# Mutating a minibinder against a DUF3783 protein

The starting design is a 64-residue helical minibinder that sits against a DUF3783 domain-containing protein from Clostridiaceae.

Target sequence, possibly one domain of the protein: MSRRSIIVFGFNDVEKSKLKAIANKYRSETIIIENNMMNLKMEEIVHGLKLNKSMIEGKKENLINEKVILFNDFKEEDLNKIIGDIRVCKDLNCILAVVTPTSINWTFEYLVYHLIEEREWFKNNNQ

Starting binder: ERIEKLLKKFAESGSPIWRRFIKKYGLNPEDPDSPEFLEKFKEFLKYLKENKPYFYAQVLSLLQ

Folding the sequences together gives this model.
């Protein structure tokens, strides 16, 4: 059975500790994505399958230089609250998004590029 | 009820996503009380959740 989780990428150790503390408030796991996990499917990540088996592509070049937090299995009320808690911490400025029935079938890398496209549209149309 | 509150905040937000909502469904922004607005907003939230997860998070955060 899947559990509520946040999936985080691009943060340093201090920031990760803050995110774990925030997630614990919502009884949420924190799943940390490392550079060698870019090709994992979101389904594998959220179900915790073989995340510590990082031998597959340990030296692969990673072109993504973004901080990302993905929310899995949050009800809308709690999602709104945890986003607010994260935004209080200015050093946690990042891309925020939900894992969806569509994105669950995507790799982490593909999802992040999709989110970057959404953010660029938002920035370019913010008048 | 909660959706109705979110729709009101979304309409007042100045968000560029609002213009995308209006354009997608051919809505008249000067007739916001129509039952069509609320029905299409629910449809839009489902669409965002499935296809535009960044936008979805942006819209939901308006209830803060």

The binder presents mainly its fourth helix. P53, Y54, F55, Y56, A57 and L60 lie across the target's strand residues I95, L96 and V98 and the helices on either side. The binder's second helix, through P16, I17, R19 and R20, covers the target's W121, F122, N125 and N126. Throughout, residues numbered up to 64 are the binder's, and higher numbers are the target's.

All structures and binding effects here are computed rather than measured, and they may be mistaken. Each variant is compared with the parent sequence, the best design up to that point, and its mutations are carried forward only if it improves on it.

## Y54->F

The binder is altered by Y54->F, and its predicted grip on the target stays about as it was. Phenylalanine in helix 4 packs against the target's I95, E118, R119 and F122 just as tyrosine does, and the backbone hydrogen bond to E118 survives. The hydroxyl appears dispensable.

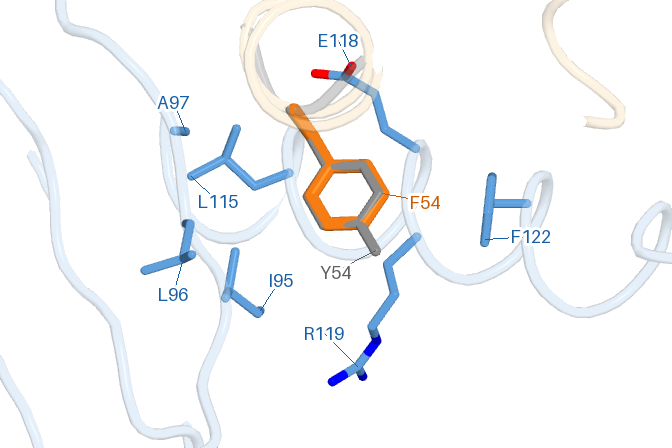
Y54->F near the target's I95, E118, R119 and F122, with the old side chain gray, the new one orange and target residues blue. Throughout, dashed lines are the polar contacts of just the one model drawn; the discussion ignores those that don't recur across predictions.

## A57->T

According to the structural model, A57->T greatly increases binding. Alanine in helix 4 rests only on the target's L96, whereas threonine also reaches A97 and hydrogen bonds to the backbone of V98. A small side chain with both a methyl and a hydroxyl plausibly suits a strand that offers nonpolar surface beside available backbone groups. Elsewhere, K49 picks up the target's T100 and S61 its I83, while P53 loses V98. T57 enters the parent sequence.

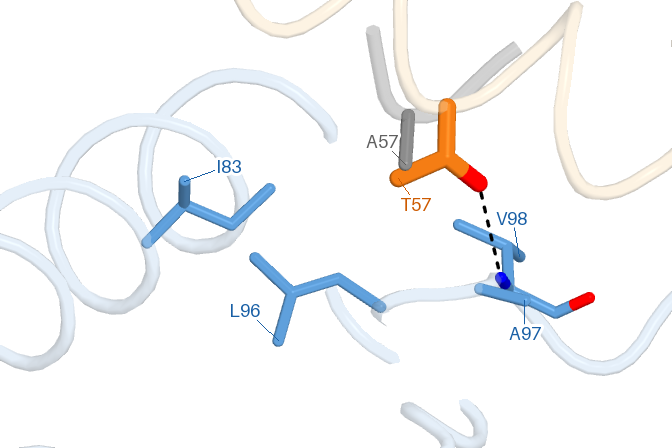
A57->T beside the target's I83, L96, A97 and V98.

## P16->A/S61->A

The call for P16->A/S61->A is that predicted binding is down. In helix 2, alanine keeps proline's contacts with the target's W121, N125 and N126 and adds a backbone hydrogen bond to N126, but it no longer reaches F122. In helix 4, A61 only grazes I83, which serine packs against, and K49 also slips off the target's T100. This variant alone cannot tell us which mutation is responsible.

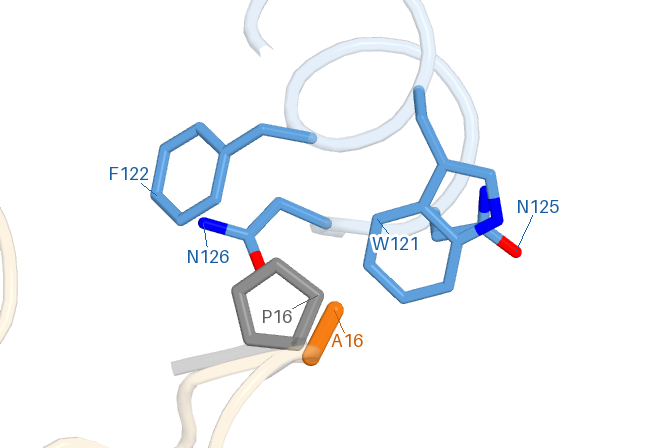
P16->A beside the target's W121, F122, N125 and N126.

## S61->A

With S61->A made on its own, the expected outcome for binding is essentially no change. Alanine packs on the target's I83 as serine does, so the hydroxyl seems to add little here. That points to P16->A as the likelier cause of the pair's decline.

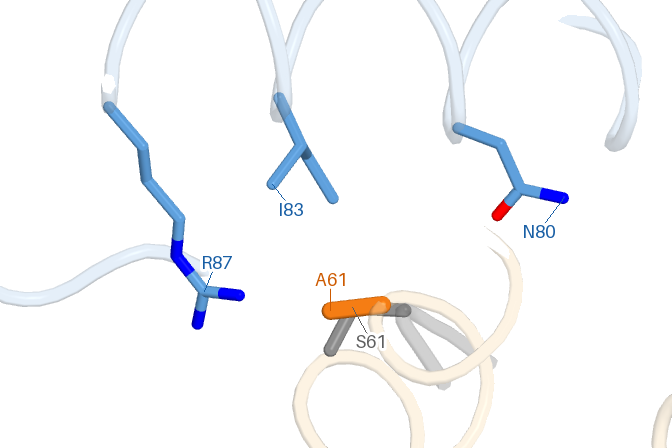
S61->A near the target's N80, I83 and R87.

## R2->F/L60->I

According to the prediction, R2->F/L60->I makes the binder better at holding the target. In helix 1, arginine only brushes the target's E76, E77 and N80, while phenylalanine lies against all of them. In helix 4, isoleucine keeps leucine's contact with L79, extends to E76 and N80, and makes a backbone hydrogen bond to N80.

Both side chains thus cover the same target helix, whose polar residues have carbon stems to pack against, though neither can be credited separately. Nearby, P53 regains the target's V98, Y56 reaches L79 and T57 reaches I83. K49 loses T100, and T57 gives up its bond to the V98 backbone. Both mutations join the parent sequence.

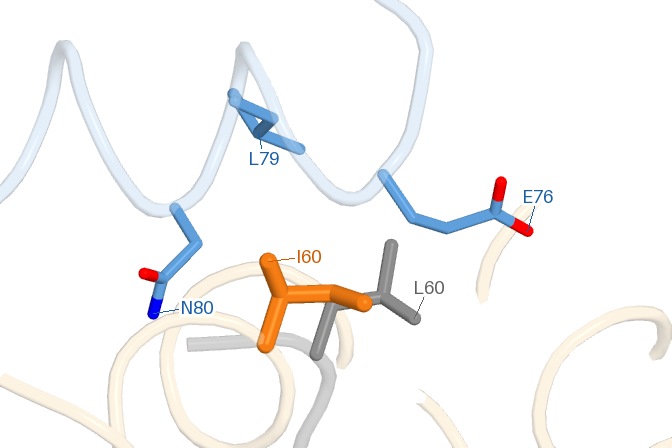
L60->I beside the target's E76, L79 and N80.

## P16->S/R20->Y

The modelled interaction between the target and the P16->S/R20->Y variant suffers. Serine hydrogen bonds to the target's N126 but abandons W121, F122 and N125. Tyrosine, a turn along helix 2, keeps arginine's contact with W121 and adds F122. F55 gains packing too, but P53 loses the target's V98 and H114, and E50 loses its backbone bond to T102. Losing proline's broad contact is a plausible cause, although Y20 may share the blame.

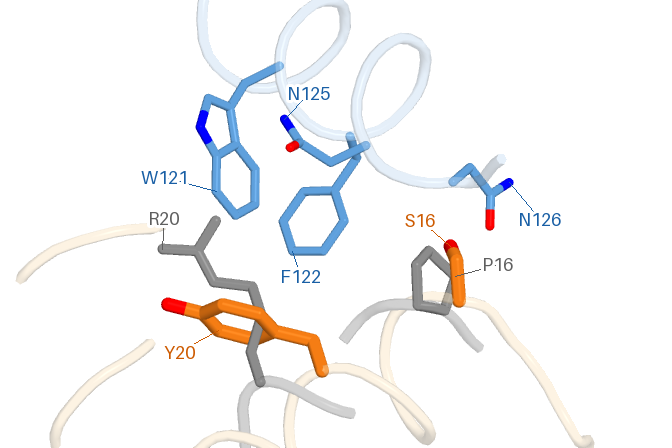
P16->S/R20->Y near the target's W121, F122, N125 and N126.

## Y54->A

Altering the binder by Y54->A loosens its predicted grip severely. The backbone hydrogen bond to the target's E118 remains, but the packing on I95, E118, R119 and F122 is gone. P16 also loses W121 and N125, and E50 its bond to T102, while F55 and R20 make new contacts. Since phenylalanine is tolerated, the ring is probably what matters, bridging the target's strand and helix.

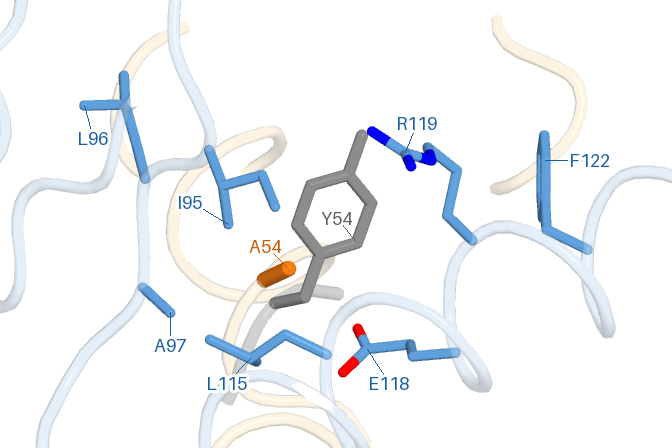
Y54->A near the target's I95, E118, R119 and F122.

## N28->D

In the structural model, N28->D leaves binding much the same. Neither residue at this binder loop position makes steady contact with the target, so the added negative charge has no obvious partner there.

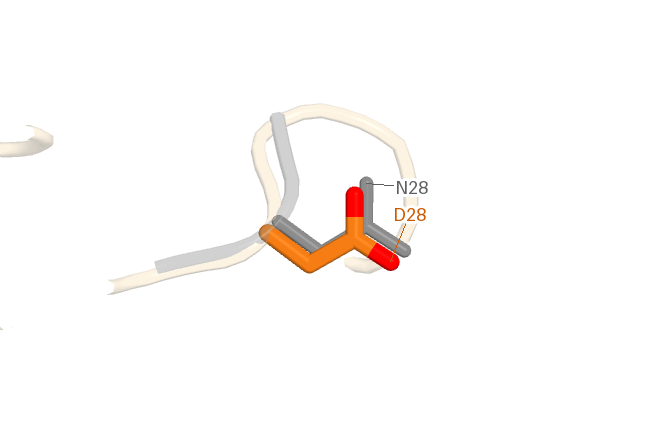
N28->D, with no target residue close enough to be drawn.

## P16->A

For P16->A alone, the computed call is that binding is down. Alanine still packs on the target's W121 and N125 and makes a backbone hydrogen bond to N126, but its packing on F122 and N126 is lost, and R20 comes away from W121. Proline's ring may fit the aromatic patch better, and its rigidity may also steady the start of helix 2.

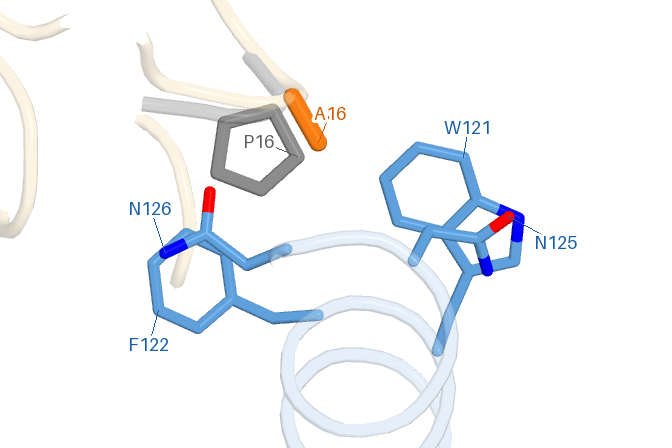
P16->A alongside the target's W121, F122, N125 and N126.

## P16->Y/K52->N

The next change is P16->Y/K52->N, and the predicted outcome is a decline in binding. Despite its size, tyrosine contacts only the target's N125 and N126, missing W121 and F122. Asparagine, in the loop before helix 4, packs on E118 as lysine does. R20 and F55 both lose W121, although F55 gains F122, and E50 loses its bond to T102. The pattern suggests that shape counts for more than bulk at position 16, but N52 could contribute as well.

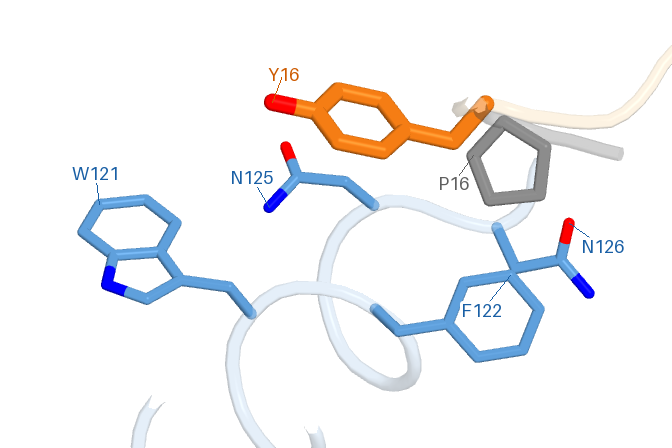
P16->Y near the target's W121, F122, N125 and N126.

## S61->G

The prediction is that S61->G makes the binder better at holding the target. In this parent, serine packs on the target's I83 and hydrogen bonds to R87. Glycine gives up the packing and bonds to R87 through its backbone. The contacts alone do not explain the gain, though removing the side chain may let the end of helix 4 settle more comfortably. G61 is carried forward.

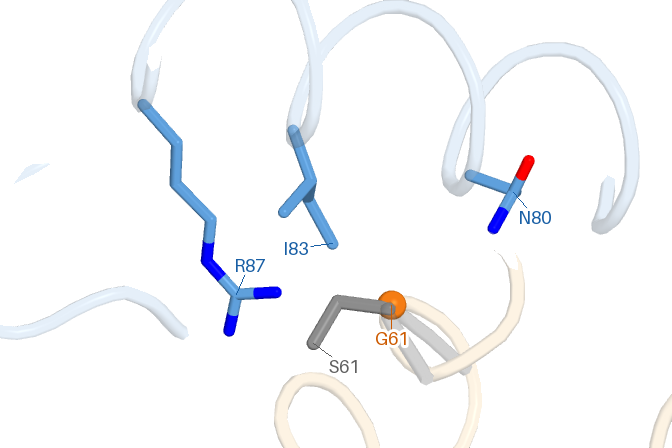
S61->G beside the target's N80, I83 and R87.

## G61->A

The computed interaction with the G61->A variant suffers badly. The methyl group restores packing on the target's I83, but the backbone bond to R87 disappears. Alanine and serine are interchangeable in an earlier parent, and both now fall short of glycine, so perhaps any side chain gets in the way here. The size of the drop is not clear from the contacts.

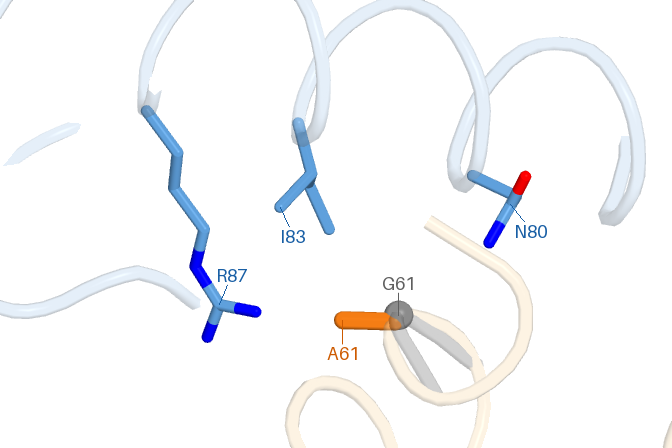
G61->A beside the target's N80, I83 and R87.

## K49->Y/T57->Y

The binder is altered by K49->Y/T57->Y, and its modelled grip is greatly loosened. In helix 3, Y49 packs on the target's V98, T100 and P101, where lysine makes only glancing contact, and Q58 gains F122. Y57 keeps I83 and L96, but it loses A97 and the hydrogen bond that threonine by now makes to the L96 backbone. A large ring is probably a poor fit against the strand, although the two mutations are not separated.

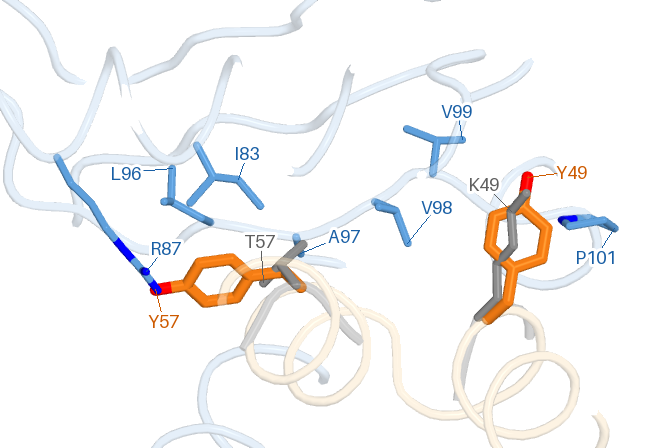
K49->Y/T57->Y near the target's I83, L96, A97, V98 and P101.

## P53->K/Y56->P

According to the model, P53->K/Y56->P sharply decreases binding. In the parent, P53 packs on the target's V98, H114 and L115, and Y56 on L79 and V98. The variant cannot be placed reliably on the target, so its contacts are unknown. Lysine would bring a charge to a largely nonpolar site, and a proline within helix 4 could disrupt the main binding helix. Either might be enough.

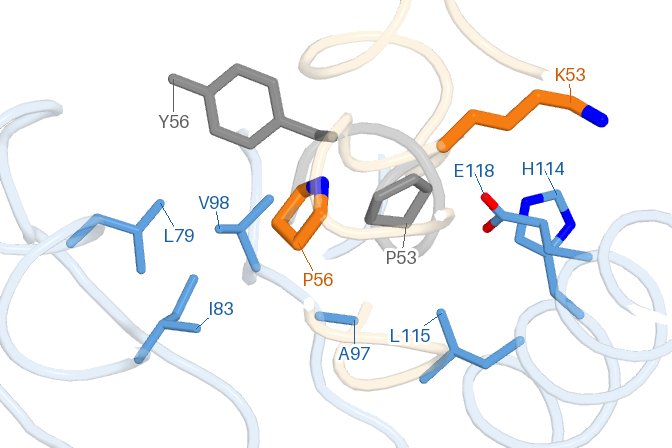
P53->K/Y56->P, laid onto the parent's pose, near the target's L79, V98, H114 and L115.

## R20->M

The call for R20->M is that predicted binding is flat. Methionine lies against the target's W121 as arginine does, which suggests that a long, flexible side chain serves here with or without a charge. The parent keeps R20.

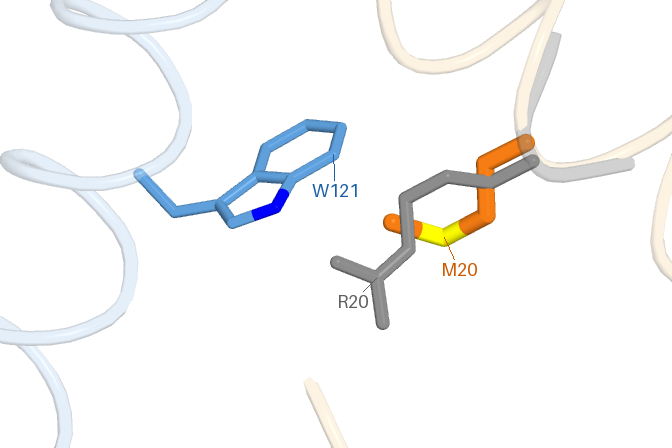
R20->M beside the target's W121.

## K52->V

The change K52->V brings a large decline in expected binding. Valine still packs on the target's E118, but the neighboring P53 loses H114 and L115. A beta-branched residue may distort the loop leading into helix 4, and losing a positive charge beside E118 could add to the cost. The asparagine variant also lacks that charge and declines, though it carries a second mutation.

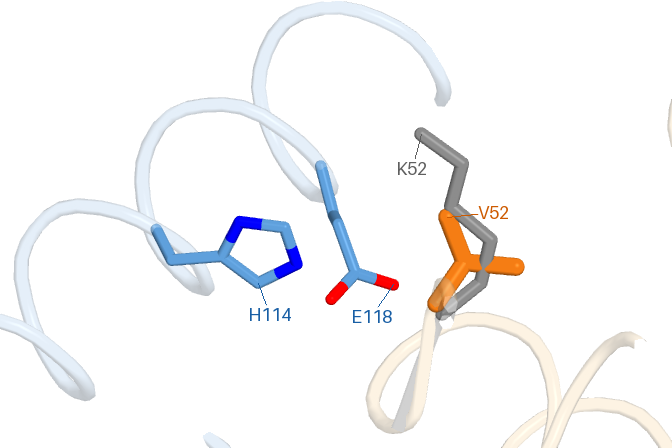
K52->V near the target's H114 and E118.

## K49->Q

By the prediction, K49->Q makes the binder no better or worse at holding the target. Both side chains only skim the target's V98 and T100, so this position seems peripheral and its charge unimportant.

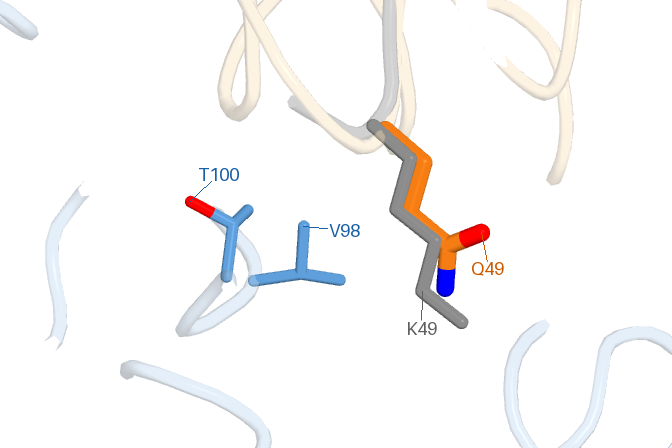
K49->Q near the target's V98 and T100.

## Y54->I

The predicted interaction with the Y54->I variant suffers. Isoleucine keeps the target's I95 and E118, including the backbone bond, and adds L115, but it does not reach R119 or F122. Although F55 picks up F122, P16 loses W121 and N125, and N51 loses its backbone bond to H114. The decline is milder than with alanine, consistent with a branched aliphatic side chain only partly replacing the ring.

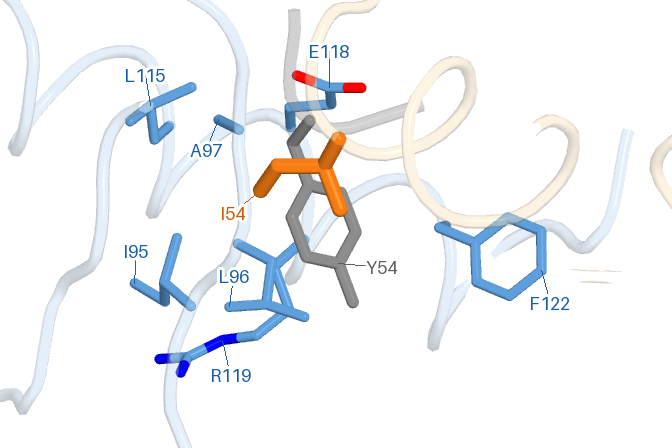
Y54->I near the target's I95, L115, E118, R119 and F122.

## The final design

The best design carries R2->F/A57->T/L60->I/S61->G. It is predicted to bind far better than the starting design, with a confidently modelled interface in which the terminal Q64 also hydrogen bonds to the target's N80 and packs on N80 and G84.

Final binder: EFIEKLLKKFAESGSPIWRRFIKKYGLNPEDPDSPEFLEKFKEFLKYLKENKPYFYTQVIGLLQ

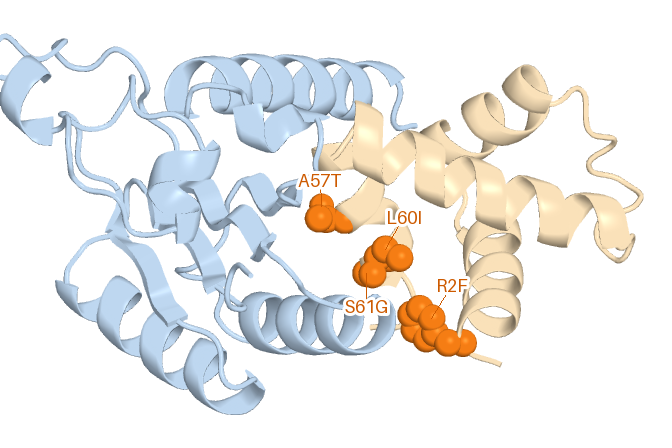
The final complex, with the target pale blue, the binder pale orange and the side chains that differ from the start as orange spheres.

## What this target wants from a binder

The predictions favor an intact fourth helix laid along the target's strand from I95 to V98. Binder position 54 needs an aromatic ring, tyrosine or phenylalanine, spanning the target's I95, E118, R119 and F122. Position 57 does best with threonine, which can both pack on the strand and hydrogen bond to its backbone. Glycine is preferred at 61, beside the target's I83 and R87, and F2 and I60 are favored as a pair over the helix bearing E76, L79 and N80.

At the other side of the interface, the models favor proline at 16 against the target's W121 and F122, and lysine at 52 beside E118, with P53 and Y56 left in place. Positions 20, 28 and 49 tolerate methionine, aspartate and glutamine respectively, without predicted gain.

The predictions argue against removing the ring at 54, replacing P16, putting valine at 52 or adding a side chain at 61. On the weaker evidence of paired mutations, they also discourage a bulky residue at 57, a charge at 53 and a proline in the body of helix 4.